User: How can a small helical protein grip a surface where greasy side chains lie among charged groups and exposed backbone? The target is a SET domain-containing protein from Actinomycetota, and the binder is an 81-residue minibinder.

Target sequence: MIVSSRISPKARKGGPSSIEGRGLVAVAPIARDEVVAIKGGHIVSTAELGALPEPLRQSEVQIADGFHLAAVAEEEYEPVMLFLNHSCEPNVGFAGNIVLVAMRDVEPGEELATDYALFDDYDGAMECRCGTPSCRGVVDGRDWRRPELQRRYGPYFSWYLLRRFWSRPGGRTAE

Starting binder: RLDDLPDEEGSDRIARNYARQMIGVLSKRRGLSREFREAQAAVLDAVNRGANLTALEINALVEALLEPDHARVRRILARAQ

Backbone model:
């Protein structure tokens, strides 16, 4: 079954980026909490992900320890994450594991960017090129653990990370 | 319940297929309570029969299975009839 990702018609992939390469750019006003994209594909293990043809691996997301959502055939490949650059001042976050939403009102012409801390959990790091005043210099695969990011981003973490630290009423004190 | 909708193009279809796949992964866990297994089955049934669920509601059902929060699962399914 073909299950491609869907990008909002209010966003355009391949636009100019001030961060790196090409980006995802708003082409109409996007309200806070409005859906920007929904990740499609199939759940695969990390090993199965590594066995996919390289182009198909360019837009996967992790949704649990050892599991990823990825396109498994060319005809279902719609790159979302490939064009979603990292920023330490993001305007895109998650609702659940697969829905990407605006974290604030976004104007046409703005680049849509996320903090990779919102959905990545892996052993590794890369140099950050976002150029923002809040830039932390390095994007670490364990950044989701930072209390200052947890407080700053609140409920916008991917659910599989959010559930590790975000308490529902009464839950945090009972841990 | 008016009419059960088939898989819809776009957001709802993506969320339904994600839910089916996630339930498949969860069903392989051991030590699950009977209540948890019943909640999984109820969600899978609703998704497969094309219950009127939005992508956000389907996401919330998967989250509720993972917490778990079986009362939340029942509330969402009851509303979506």
């Amino acid at each position: 079954m073909i299950v491609s990702s869907r990008i909002s018609p209010k966003a355009r992939k391949g636009g100019p980026s001030s961060i790196e390469g090409r980006g995802l750019v708003a082409v109409a006003p996007i309200a806070r909490d409005e859906v920007v994209a929904i990740k499609g594909g199939h759940i695969v293990s990390t090993a199965e992900l590594g066995a996919l043809p390289e182009p198909l691996r360019q837009s996967e997301v992790q949704i649990a320890d050892g599991f990823h959502l990825a396109a498994v055939a060319e005809e279902e490949y719609e790159p979302v994450m490939l064009f979603l650059n990292h920023s330490c001042e993001p305007n895109v976050g998650f609702a659940g594991n697969i829905v990407l939403v605006a974290m604030r009102d976004v104007e046409p012409g703005e680049e849509l960017a996320t903090d990779y801390a919102l959905f990545d959990d892996y052993d590794g790091a890369m140099e950050c090129r976002c150029g923002t005043p809040s830039c932390r210099g390095v994007v670490d695969g364990r950044d989701w653990r930072r209390p200052e990011l947890q407080r700053r981003y609140g409920p916008y973490f991917s659910w599989y990370l959010l559930r590790r630290f975000w308490s529902r009423p009464g839950g945090r004190t009972a841990e | 319940r008016l009419d059960d909708l088939p898989d819809e193009e776009g957001s709802d279809r993506i969320a339904r297929n994600y839910a089916r796949q996630m339930i498949g992964v969860l069903s392989k866990r051991r030590g699950l309570s009977r209540e948890f297994r019943e909640a999984q089955a109820a969600v899978l049934d609703a998704v497969n029969r094309g219950a009127n669920l939005t992508a956000l509601e389907i996401n919330a059902l998967v989250e509720a299975l993972l917490e778990p929060d079986h009362a939340r699962v029942r509330r969402i399914l009851a509303r979506a009839q």

Expert: It has to cover nonpolar surface while compensating any polar group it cuts off from water. All structures and outcomes here are model predictions, untested by experiment. Each variant is built on and compared with the template, meaning the best design so far, initially the starting binder.

User: True or false: Q21F makes the binder weaker.

Expert: True, it is predicted to be far weaker. In the binder's first helix, Q21 hydrogen-bonds to the backbone of target G41 and I43 and rests against H42 and I43. Phenylalanine cannot make those bonds, which may be why no reliable complex emerges.

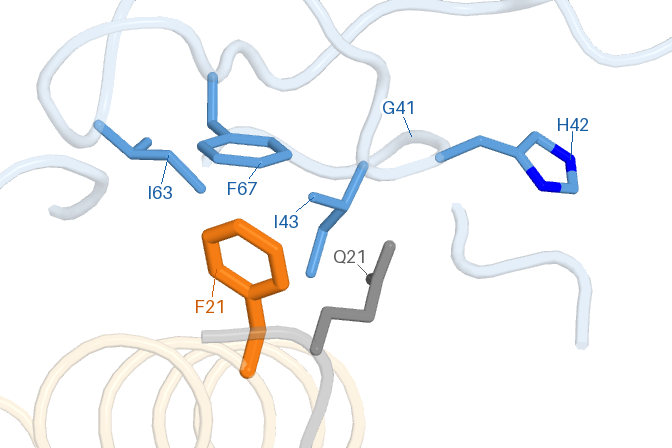
Q21F near target G41, H42, I43, I63 and F67, with the old side chain gray, the new one orange and target residues blue. Only one of the repeated predictions is pictured each time, with dashes for its possible hydrogen bonds; a bond that most other predictions lack is treated as absent in the text.

User: Would the Y18S variant bind less well than the template?

Expert: Yes, much less well in the prediction. Y18, also in helix 1, lies against target I43 and I98 and hydrogen-bonds to N97. Serine keeps a hydroxyl but probably lacks the reach and bulk for either job, and the binder's placement becomes uncertain.

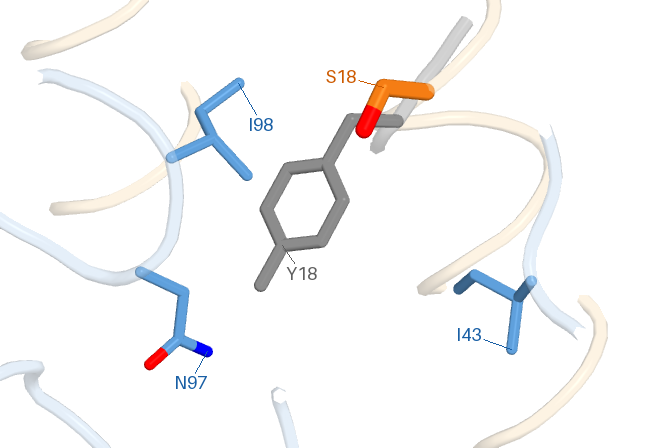
Y18S laid onto the template's pose, with target I43, N97 and I98.

User: Which direction does affinity move with M22R?

Expert: Downward, as modelled. Binder M22 touches target I43 from helix 1, and a charged group plausibly suits that nonpolar neighbor poorly. The arginine's own contacts cannot be assigned with confidence.

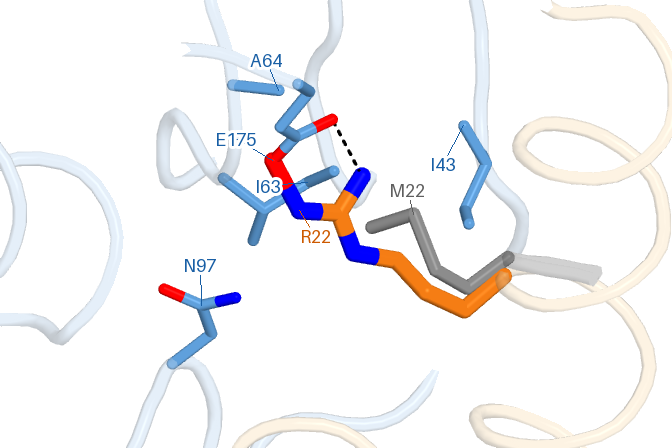
M22R with target I43, I63, A64, N97 and E175.

User: True or false: R13Y+Q21H weakens binding.

Expert: True, predicted binding falls sharply. In helix 1, R13 hydrogen-bonds to the backbone of target I2, and Q21 to that of G41 and I43. The new rings may fail to reproduce those bonds, but the variant has no dependable pose, and the blame cannot be divided.

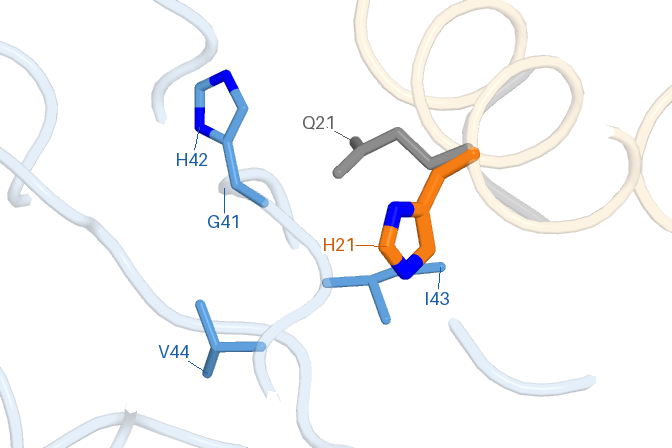
Q21H, with the variant laid onto the template's pose, beside target G41, H42, I43 and V44.

User: Would I14D bind less well?

Expert: Yes, it is expected to bind far less well. Binder I14 nestles against target V3, S5, R6 and I38 from helix 1. Aspartate would replace hydrocarbon with a charge that is costly to bury, a likely reason no convincing bound arrangement appears.

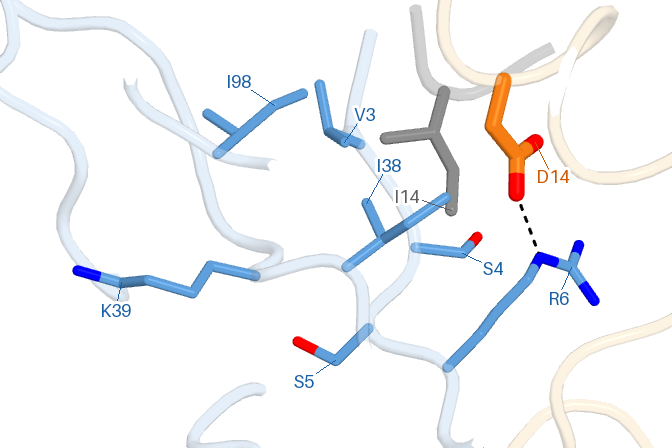
I14D among target V3, S5, R6, I38 and their neighbors.

User: Which way does affinity go with V25M+E63Y?

Expert: The computed affinity goes down. V25 in binder helix 1 meets target F67, while E63 in helix 3 leans on target W159. Both replacements are larger and might fit poorly, but their contacts are uncertain and neither change is isolated.

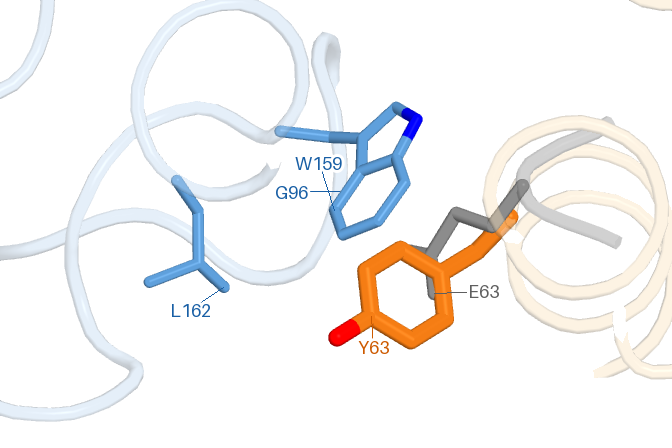
E63Y near target G96, W159 and L162.

User: True or false: I14M gives a weaker binder.

Expert: True, and by a wide predicted margin. The template's packing against target V3, S5, R6 and I38 gives way to an unsettled complex. Since methionine is nonpolar yet fares badly like aspartate, the position seems to need isoleucine's compact, branched shape.

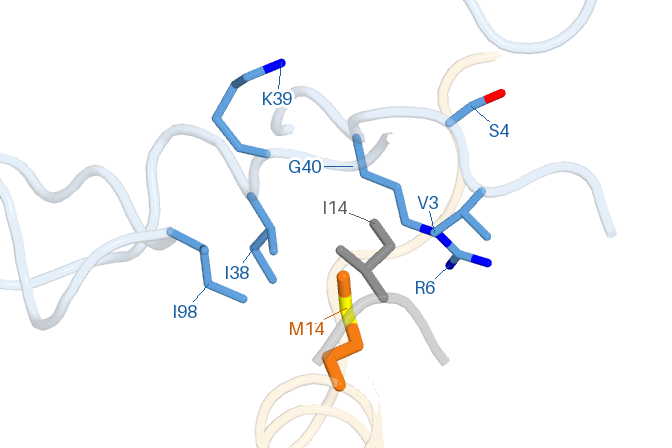
I14M among target V3, R6, I38, I98 and their neighbors.

User: Would V25E bind less well than the template?

Expert: Yes, modelled binding is much poorer, with no trustworthy pose. Binder V25 offers target F67 a small nonpolar partner. Glutamate, like the earlier methionine, is longer, and it also brings a charge that probably sits badly beside the ring.

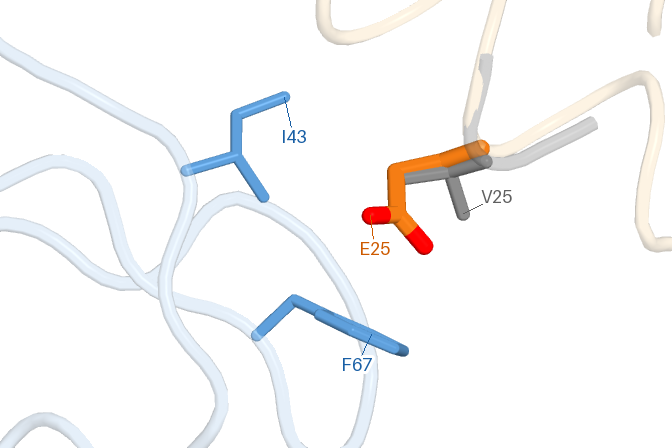
V25E laid onto the template's pose, with target I43 and F67.

User: Where does affinity move with D69L?

Expert: Downward, in the prediction. D69 lies in a binder loop without any lasting target contact, and the leucine variant cannot be placed reliably. The contacts do not explain this loss.

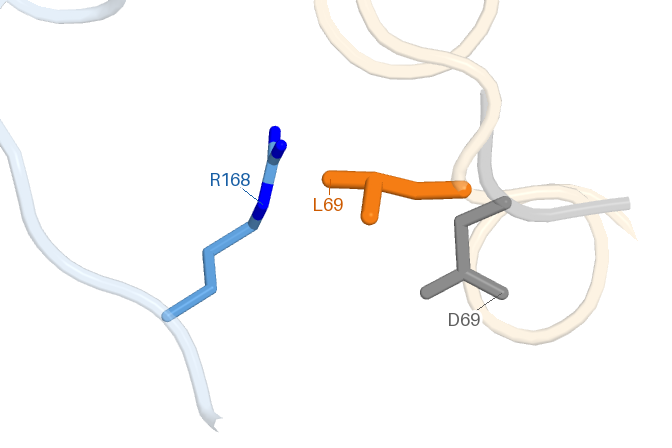
D69L with target R168.

User: True or false: D7F weakens the binder.

Expert: False, it is predicted to bind far more strongly and becomes the template. D7, early in helix 1, has no steady partner, whereas F7 settles against target R6, I7, S8, P9 and V35. The ring probably helps by covering a partly nonpolar patch that aspartate leaves unused. The backbone of binder L5 also gains a hydrogen bond to target R6, although binder R72 now approaches the like-charged target R168.

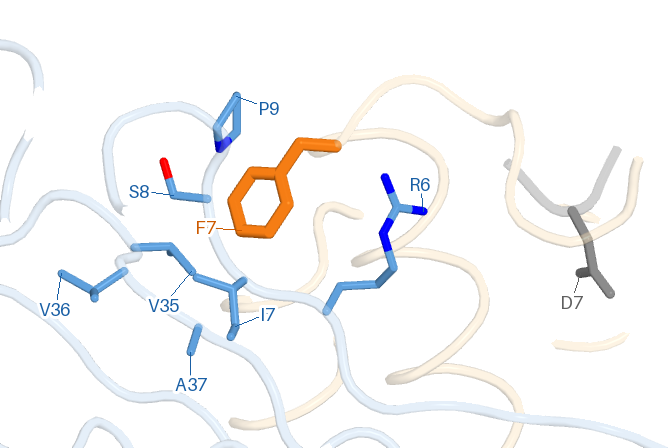
D7F, with the old binder laid onto the new pose, beside target R6, I7, S8, P9 and V35.

User: Would adding N59Y make this template bind less well?

Expert: Yes, far less well, as computed. N59 in binder helix 3 hydrogen-bonds to the backbone of target A95 and touches V99. Tyrosine trades these for contact with I98, suggesting that a bulky ring cannot satisfy this stretch of backbone. Binder E63 also loses its bond to the target G96 backbone, and binder E67 its salt bridge to target R168, though binder R72 no longer sits near that arginine.

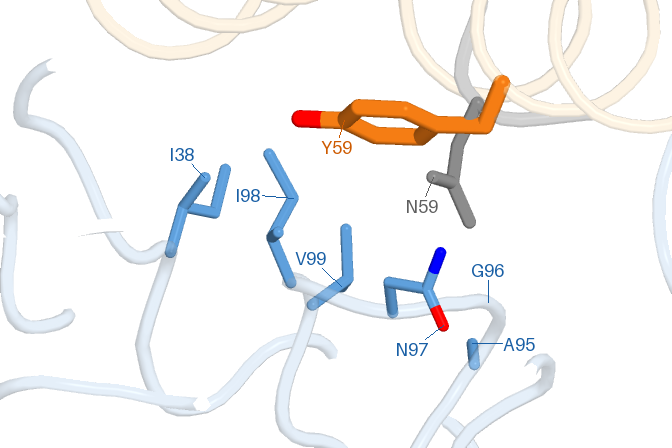
N59Y near target I38, A95, G96, N97, I98 and V99.

User: Which direction does G10Q take affinity?

Expert: Upward, by prediction, so it joins D7F in the template. G10 in helix 1 only grazes target R6, while glutamine lies against it. Binder L2 now meets R6 too, and binder D3 forms a salt bridge with it, as the L5 backbone bond disappears. Further along, binder Y18 gains contact with target I63. Enclosing R6 more fully may explain the gain, and glutamine also generally favors a helix more than glycine does.

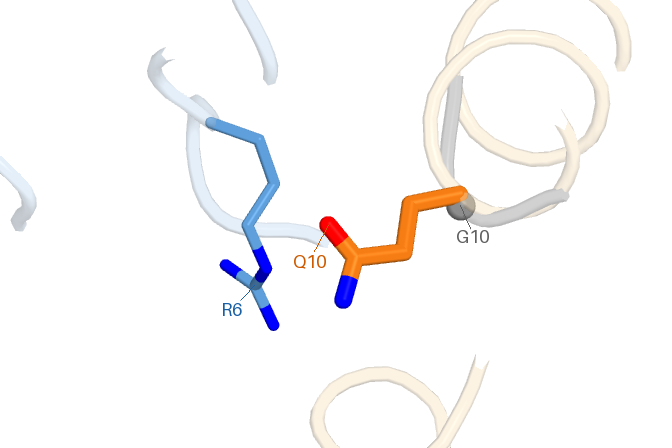
G10Q beside target R6.

User: True or false: Q21Y makes binding weaker.

Expert: True, the modelled binding weakens. Tyrosine still rests against target H42 and I43, but the hydrogen bonds to the G41 and I43 backbone are gone, and binder Y18 loses target I63. Together with the earlier rings at position 21, this suggests that packing cannot replace glutamine's amide.

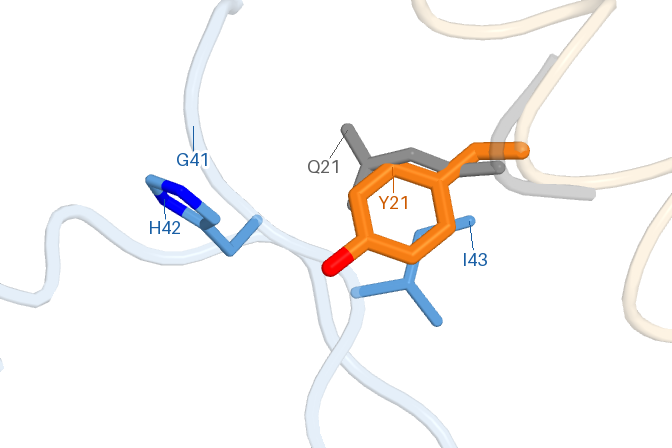
Q21Y with target G41, H42 and I43.

User: Would S11V+N59Q bind less well than the template?

Expert: No, it is expected to bind better, and both changes carry forward. In helix 1, V11 touches target I38 as serine does, but with a nonpolar side chain. N59 only brushes target A95, N97, I98 and V99 in this template, whereas Q59 hydrogen-bonds to the backbone of A95, N97 and I98 and contacts G96, I98 and W159.

Nearby, binder L56 shifts from target V35 and V99 to A95 and W159, binder A60 reaches W159, and binder E63 loses its bond to the target G96 backbone. A longer, flexible amide may fit where tyrosine does not, but neither change can be credited alone.

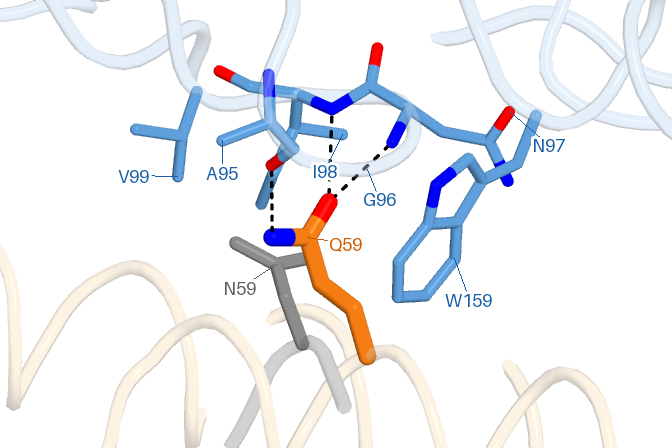
N59Q with target A95, G96, N97, I98, V99 and W159.

User: Which way does affinity move with R1S?

Expert: Predicted affinity stays about where it is, and the template is kept. Neither arginine nor serine at the binder's N-terminus makes a persistent contact with the target.

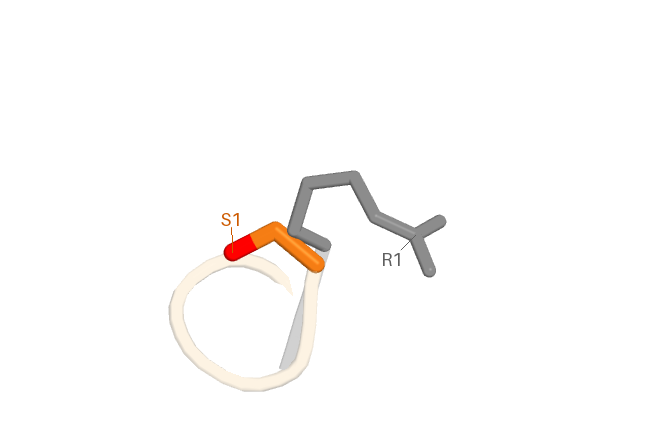
R1S, with no target residue close enough to be drawn.

User: Which design is best overall?

Expert: The one carrying D7F+G10Q+S11V+N59Q, which has a confidently modelled interface and is predicted to bind far better than the start.

Its sequence: RLDDLPFEEQVDRIARNYARQMIGVLSKRRGLSREFREAQAAVLDAVNRGANLTALEIQALVEALLEPDHARVRRILARAQ

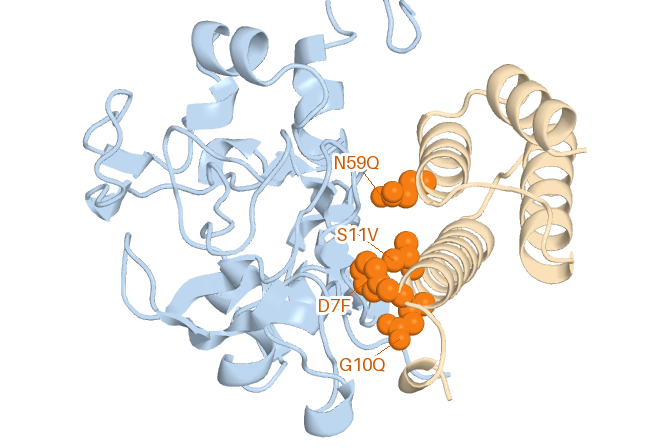
The whole final complex, with the target pale blue, the binder pale orange and side chains that differ from the start as orange spheres.

User: So what does this target want from a binder?

Expert: Along helix 1, the predictions favor well-fitted nonpolar surface. That means an aromatic ring at binder position 7 for the patch around target P9 and V35, isoleucine at 14 against target R6 and I38, and tyrosine at 18 to cover target I43, I63 and I98 while bonding to N97. Binder M22 and V25 continue this face toward target I43, I63 and F67. At position 10, glutamine is preferred over glycine beside target R6, which binder L2 and D3 also engage.

Where the target exposes backbone, the predictions favor amides: binder Q21 for target G41 and I43, and binder Q59 for target A95, N97 and I98, though Q59's benefit is seen only together with V11. Helix 3 also covers target W159 with L56, A60 and E63, the last forming a salt bridge to target R163.

They disfavor rings at binder positions 21 and 59, serine at 18, methionine at 14, and the charged replacements tried at 14, 22 and 25. They also favor keeping D69 over leucine, for reasons the contacts leave open.